User: A binder must trade the water around a protein for contacts of its own, which is hard where greasy side chains, charges and exposed backbone lie close together. How does a nanobody manage that on this ANTAR domain-containing protein from Streptomyces?

Target: MDFAATPDTPPPDPAPAADREVRRLETEVAQLHEAVASHAVVDQAIGVVVALAKTTPADGFQVLREISQHTNVKLRAVAGHLIAWTQGRPLPPDVAQALDAVLRRVTPHPPEADPPGDTE

Starting nanobody: QLQLQESGPGLVKPSETLSLTCTVSGGSIGQVAYAWGWIRQPPGKGLEWIGHIQAGIKTNYNPSLENRVTISVDTSKNQFSLKLSSVTAADTAVYYCARGLQISDDTYYIDYRGQGTLVTVSS

This is the structural model for those sequences.
Amino acid sequence: MDFAATPDTPPPDPAPAADREVRRLETEVAQLHEAVASHAVVDQAIGVVVALAKTTPADGFQVLREISQHTNVKLRAVAGHLIAWTQGRPLPPDVAQALDAVLRRVTPHPPEADPPGDTE
Amino acid sequence: QLQLQESGPGLVKPSETLSLTCTVSGGSIGQVAYAWGWIRQPPGKGLEWIGHIQAGIKTNYNPSLENRVTISVDTSKNQFSLKLSSVTAADTAVYYCARGLQISDDTYYIDYRGQGTLVTVSS
Repeated sequence: MDFAATPDTPPPDPAPAADREVRRLETEVAQLHEAVASHAVVDQAIGVVVALAKTTPADGFQVLREISQHTNVKLRAVAGHLIAWTQGRPLPPDVAQALDAVLRRVTPHPPEADPPGDTE
Repeated sequence: QLQLQESGPGLVKPSETLSLTCTVSGGSIGQVAYAWGWIRQPPGKGLEWIGHIQAGIKTNYNPSLENRVTISVDTSKNQFSLKLSSVTAADTAVYYCARGLQISDDTYYIDYRGQGTLVTVSS
């Protein structure tokens, strides 16, 4: 992205200082875009967890964090695996096992074979 | 040990809905790594994949059947089901429920399958 600053009538010699400022701003913009993209991936994966566990976004983030900690896989990578899984790719086995374990804890109650409260 | 058992009517009239249930014992249908699905074998023909569901929410259906198929899960009973609407004689087949493990984008390995149940579509 080659953005020039908003010049009026440029003086004869702006190049060295303006070039450094443009490169600094371009670096900052790239860093901000990467931060936004990283948050978007994690936010999308939170939505996947909310759907899987029928829970809140705050709980969904905690699920991702626990998977990351248990598997020693970076949080963004765990999120990427979940998103890829919704798109048809297999989950890595360690991520799948960790997800199952955490979902069992946050899902309100795994059903039993017989209906609860039935007295015959 | 995981077991899958199909149940449902063996005879369905044309234009009606075929409804089958698979009861899973010795394991949980809630595991996210596994797909739970239906396959069928018409008389004298090969196996045809109908569809599957993962994690109770992610469904994939055979495109030739997708406008007539619904697969759903009842986690409280550890069961999943098939509904196939508007049946014709071409839907006469042995129907199997199955568990699969996804090994690539398009490939599932079936590690457990039910005994199968014959469903005849006839007046």

Model: Every structure and outcome here is computed, not measured. Numbering is sequential along each chain, with no antibody scheme. Each trial edits the nanobody's binding loops (CDRs) in the incumbent, the best design so far.

User: The first trial changes A to S at position 33 in CDR1, A to G at 55 in CDR2, and D to E at 105 and D to N at 106 in CDR3. The start has no reliable pose to show contacts. Is predicted binding impaired?

Model: Not at all; it's enhanced, and these edits carry forward. S33 hydrogen-bonds to target D100 through both backbone and side chain. G55 grazes target L52 and W85, E105 rests against target G88, and N106 finds no steady partner. The new hydroxyl plausibly anchors CDR1, though no edit is isolated.

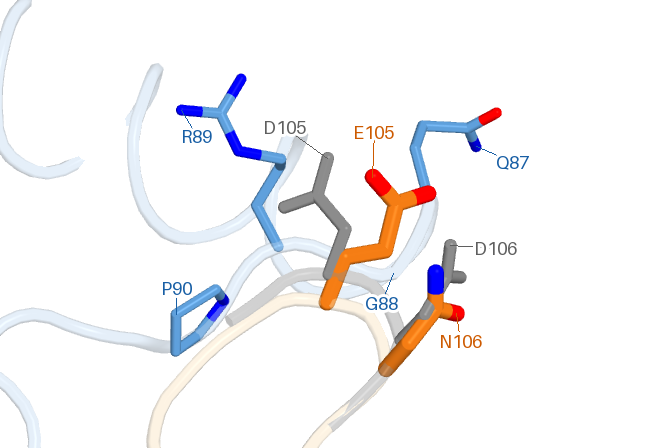
D to E at 105 and D to N at 106 by target Q87 through P90, with old side chains gray, new ones orange and target residues blue. Each close-up shows one of several predicted models, with close polar atoms joined by dashes; the description keeps to bonds found in a majority of the models.

User: Next come Q to I at position 102 and I to M at 103, in CDR3. Q102 hydrogen-bonds to the target's G88 backbone and leans on its P90, which I103 only brushes. Which way does predicted binding move?

Model: Downward, so the incumbent stays. Both new residues merely skim target P90. Isoleucine's side chain cannot hydrogen-bond, which probably contributes.

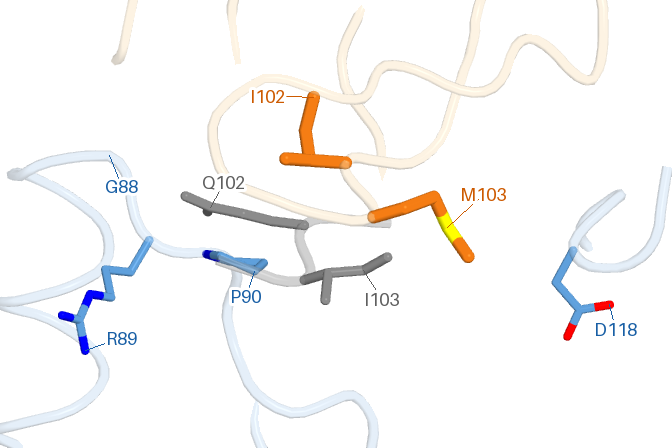
Q to I at 102 and I to M at 103, with target G88, R89 and P90.

User: Consider V to M at position 32, I to Y at 57 and S to V at 104. V32 nestles among target L52, W85, L91, A96 and L99, its backbone bonding to target D100. I57 covers target A51, L52 and W85, while S104 grazes target P90. Is predicted binding worse or better?

Model: Far worse, with no dependable pose. Larger side chains at 32 or 57 may overcrowd the hydrophobic patch.

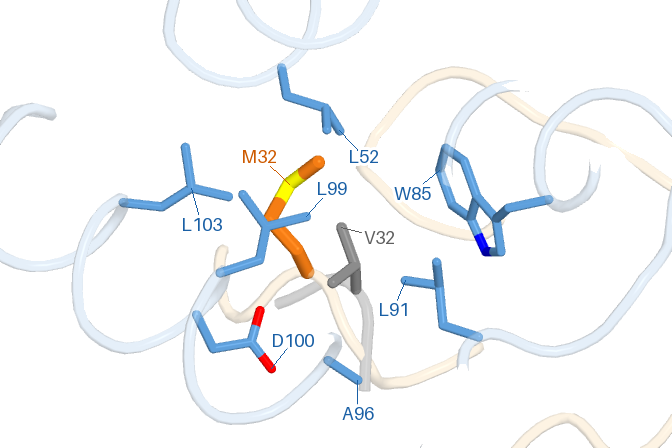
V to M at 32, overlaid on the incumbent's pose, among target L52, W85, L91 and L99.

User: Take S to D at position 33, I to F at 57 and S to G at 104. The old residues meet the target's D100, hydrophobic patch and P90, respectively. Is this a predicted downgrade?

Model: Yes, a large one, and the placement becomes uncertain. Aspartate could repel target D100, and phenylalanine may be too bulky.

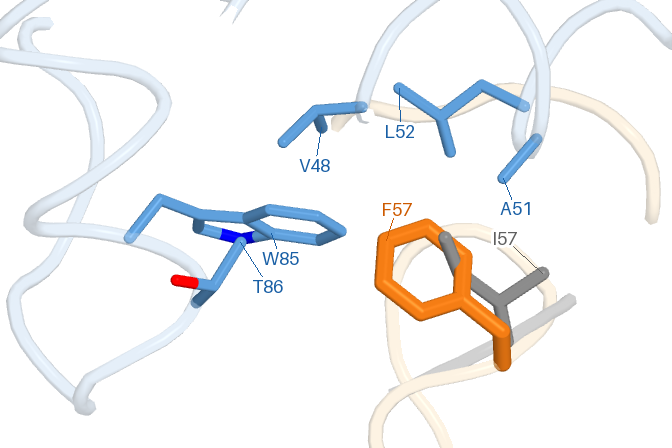
I to F at 57, overlaid on the incumbent's pose, near target A51, L52 and W85.

User: What about Q to S at position 31, Q to L at 54 and S to E at 104? Q31 lies against target D100 and Q54 against target W85; S104 skims target P90. Is modelled binding impaired?

Model: Yes, severely. No trustworthy pose emerges, so the contacts cannot identify a cause.

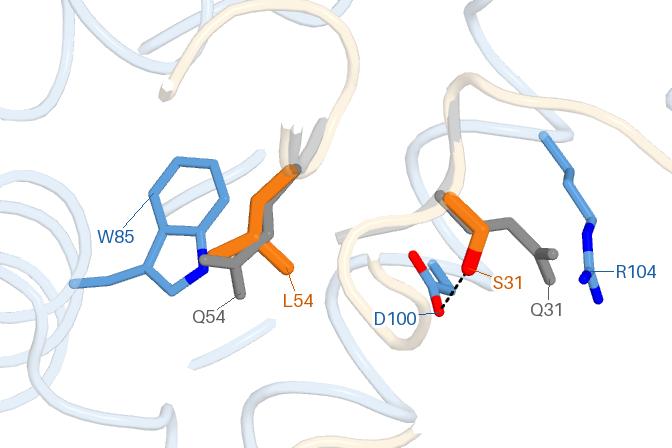
Q to S at 31 and Q to L at 54, with target W85, D100 and R104.

User: Now pair Q to T at position 31 with K to L at 58 in CDR2. Q31 touches target D100, and K58 lies along target W85 and T86. In which direction does predicted binding go?

Model: Sharply downward, leaving no settled pose. The old contacts don't explain why.

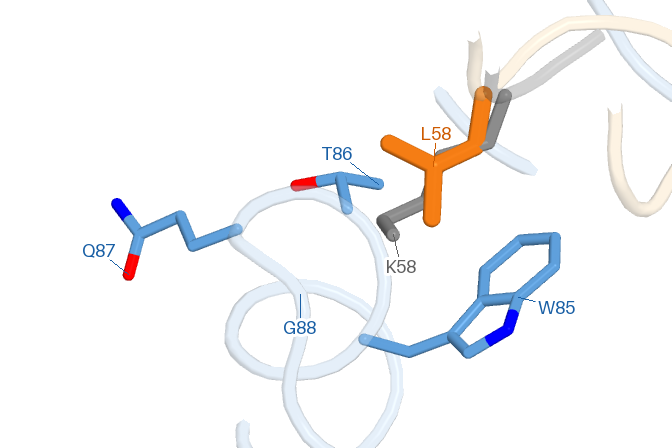
K to L at 58 beside target W85 and T86.

User: This trial has S to G at position 33, Q to L at 54, G to A at 55 and E to P at 105. S33 bonds to target D100, Q54 and G55 adjoin target W85, and E105 meets target G88. Is expected binding worse or better?

Model: Much worse, without a credible pose. Losing the serine hydroxyl may matter, as may altered loop flexibility from the glycine and proline edits.

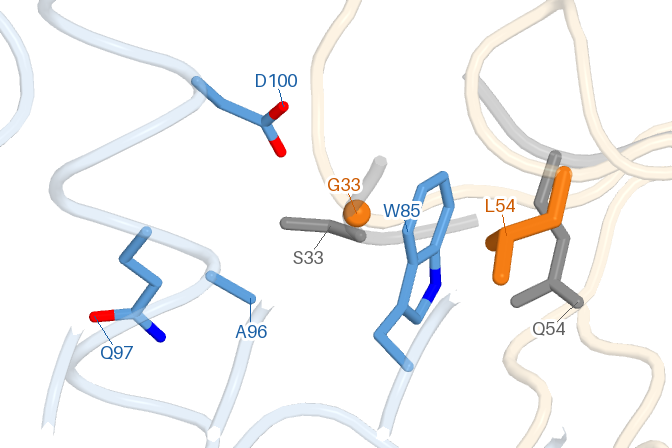
S to G at 33 and Q to L at 54, overlaid on the incumbent's pose, with target W85 and D100.

User: Try V to T at position 32, Q to S at 102 and S to G at 104. V32 fills the target's hydrophobic patch, Q102 bonds to its G88 and S104 brushes its P90. Should this count as a predicted downgrade?

Model: Yes, a steep one, with no reliable placement. Threonine may put a hydroxyl in greasy surroundings, and serine may fall short of target G88.

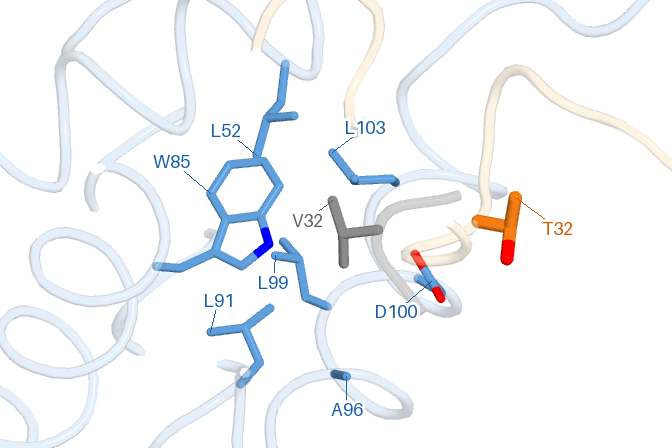
V to T at 32, overlaid on the incumbent's pose, among target L52, W85, L91 and L99.

User: Here are G to N at position 30, G to A at 55, G to R at 100 and I to L at 103. Binder G30 and G100 lack steady contacts, G55 skims target L52 and W85, and I103 skims target P90. Is predicted binding impaired?

Model: Yes, greatly, and the pose is unresolved. Replacing glycines could restrict loop shapes, but such sparse contacts settle nothing.

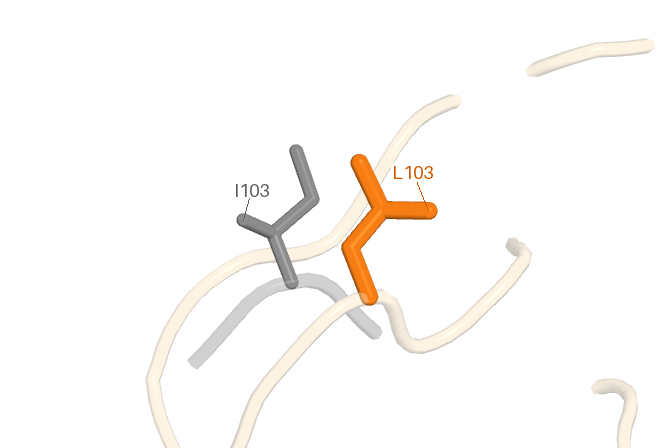
I to L at 103, overlaid on the incumbent's pose, with no target residue near enough to draw.

User: Next are Q to W at position 54 and E to Q at 105, which currently touch target W85 and G88, respectively. Which way does computed binding shift?

Model: Far downward, with no convincing pose. Tryptophan might crowd target W85, though the lost charge could also matter.

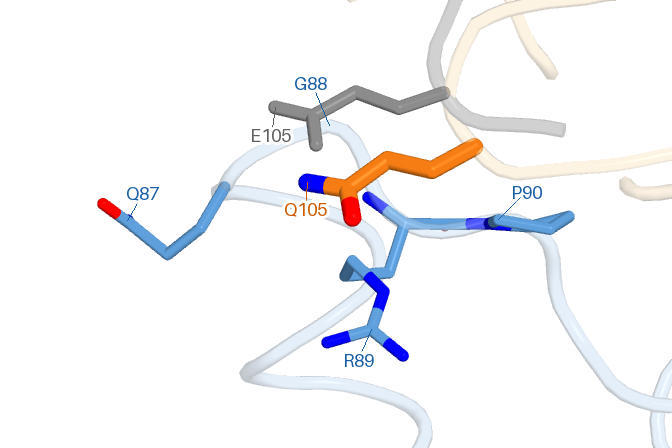
E to Q at 105, overlaid on the incumbent's pose, by target Q87 through P90.

User: Combine Q to T at position 31 with S to E at 104. Q31 rests on target D100, and S104 grazes target P90. Is predicted binding worse or better?

Model: Better, making this the incumbent. T31 still rests on target D100 and E104 hardly reaches target P90, so the contacts don't explain the gain. Both edits appear in earlier losing combinations: a failed group doesn't condemn each member.

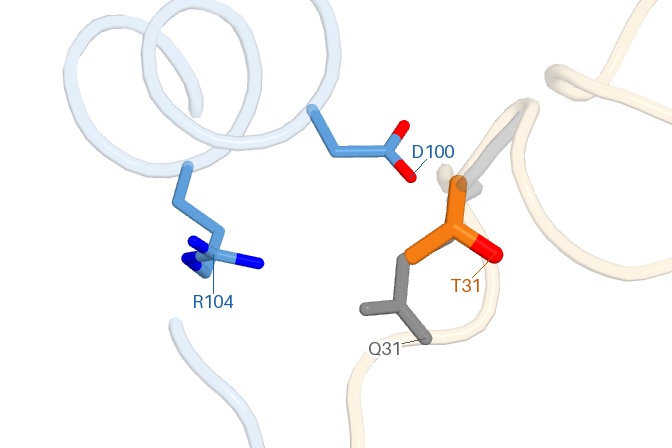
Q to T at 31, with target D100 and R104.

User: Consider G to L at position 30 and K to L at 58. G30 now brushes target L103, while K58 lies on target W85 and T86 and hydrogen-bonds to the W85 backbone. Is this a predicted downgrade?

Model: No, a large upgrade, and both edits are kept. L30 settles against target L103 and T107. L58 stays on target W85 and T86 without the hydrogen bond. Extra nonpolar burial at 30 is a plausible reason, since L58 with T31 fares badly earlier, but that variant also lacks E104.

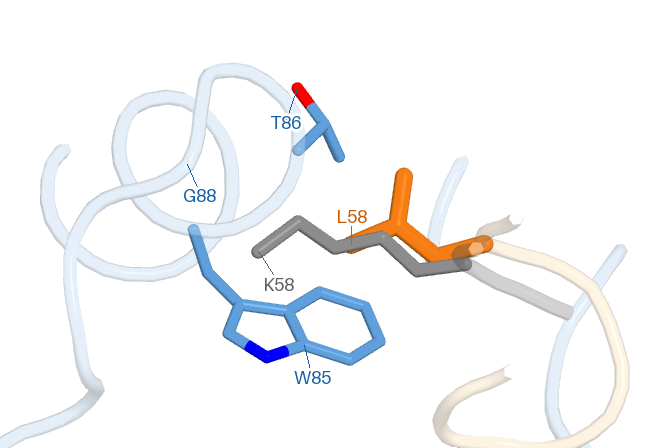
K to L at 58, with target W85, T86 and G88.

User: What about I to V at position 29 in CDR1, with G to E at 100 and Y to F at 108 in CDR3? None of the old residues steadily touches the target. Is modelled binding impaired?

Model: No, it's enhanced, and all three carry forward. The new residues make no steady contacts either. However, N106 gains a backbone-to-backbone hydrogen bond with target G88, E105 moves from target G88 to R89, and Q54 eases off target W85. This suggests an indirect effect through loop shape.

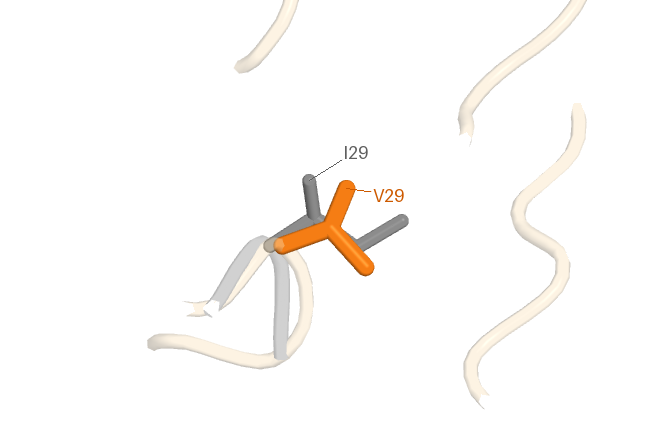
I to V at 29, with no target residue close enough to show.

User: Take L to N at position 30, S to H at 33, I to V at 57 and E to L at 104. L30 covers target L103 and T107, S33 bonds to target D100, I57 meets target A51 and L52, and E104 grazes target G88 and P90. Where does predicted binding head?

Model: Steeply downward, with no secure pose. Reduced hydrophobic contact at 30 and 57, or a bulky ring beside target D100, could be responsible.

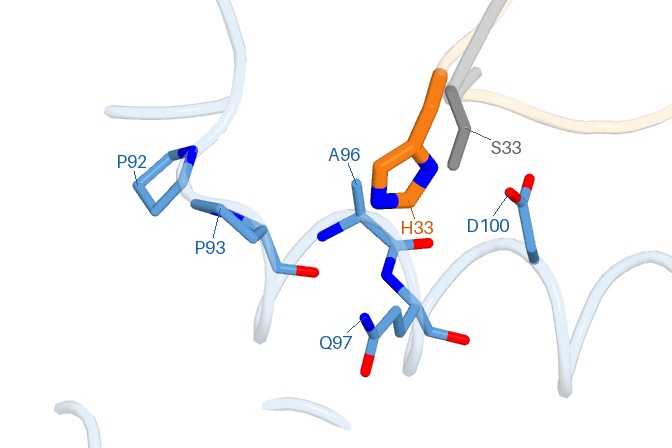
S to H at 33, overlaid on the incumbent's pose, near target A96, Q97 and D100.

User: Now come Q to L at position 54, L to A at 101, T to I at 107 and Y to R at 109. Q54 skims target W85; the others, in CDR3, have no steady partners. Is expected binding worse or better?

Model: Neither; it's about the same, so the incumbent stays. L54 sits more fully against target W85 without evident benefit. The others still make no steady contact, which may explain the tolerance.

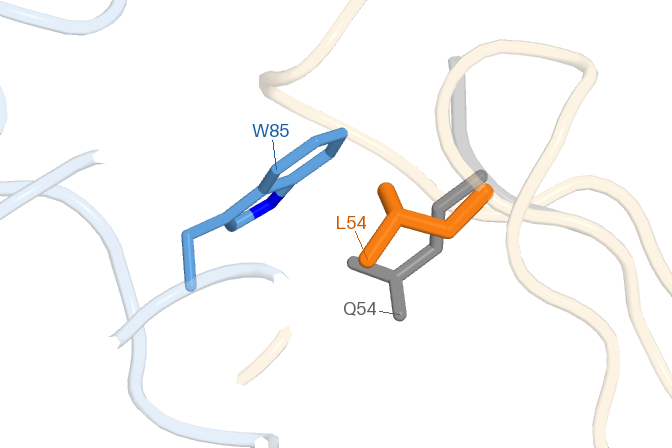
Q to L at 54 beside target W85.

User: Try V to I at position 32 and L to R at 58. V32 occupies the target's hydrophobic patch, and L58 covers its W85 and T86. Is this a predicted downgrade?

Model: Yes, a large one, although a pose persists. I32 keeps valine's contacts and also presses on target D100. R58 bonds to the target's W85 backbone and lies against its W85 and G88. Q54 and I57 gain contact with target W85, but L30 loses its packing against target L103, and N106 its bond to target G88. The larger side chains may nudge the loops out of place.

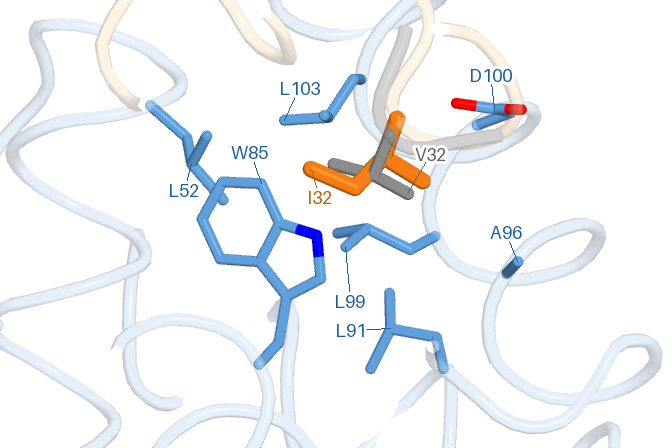
V to I at 32 among target L52, W85, L91, A96, L99 and D100.

User: Which design is best overall, and what does this target want?

Model: The incumbent from trial 13 is best, with a confidently modelled interface and predicted binding far better than the start's.

Its sequence: QLQLQESGPGLVKPSETLSLTCTVSGGSVLTVSYAWGWIRQPPGKGLEWIGHIQGGILTNYNPSLENRVTISVDTSKNQFSLKLSSVTAADTAVYYCARELQIEENTFYIDYRGQGTLVTVSS

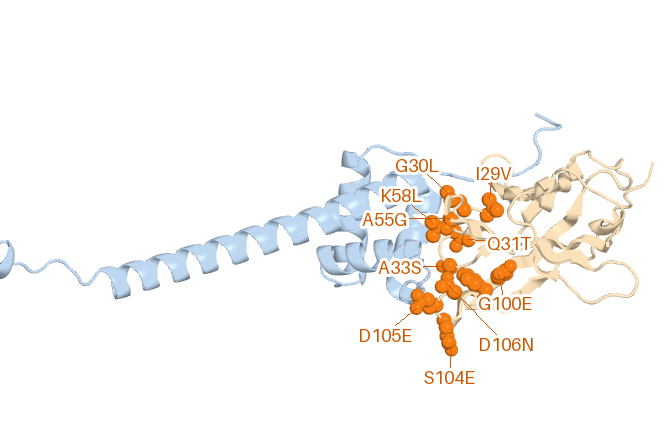
The final complex, with the target pale blue, the binder pale orange and side chains that differ from the start as orange spheres.

The predictions favor a closely fitted hydrophobic center. Binder V32 sits among target L52, W85, L91, A96 and L99. Aliphatic side chains surround it: L30 on target L103 and T107, I57 on target A51 and L52, and L58 on target W85 and T86.

Around that center, they favor polar partners. The small hydroxyl residues T31 and S33 hydrogen-bond to target D100, while Q102's amide and N106's backbone engage the target's G88 backbone. Q102 also rests on target P90, E105 on target R89, and framework N78 on target H109.

They disfavor variants with a larger or polar residue at 32, an aromatic or smaller one at 57, or a replacement for S33 or Q102. Because every trial combines edits, these preferences remain inferences, and an edit's worth can depend on its company.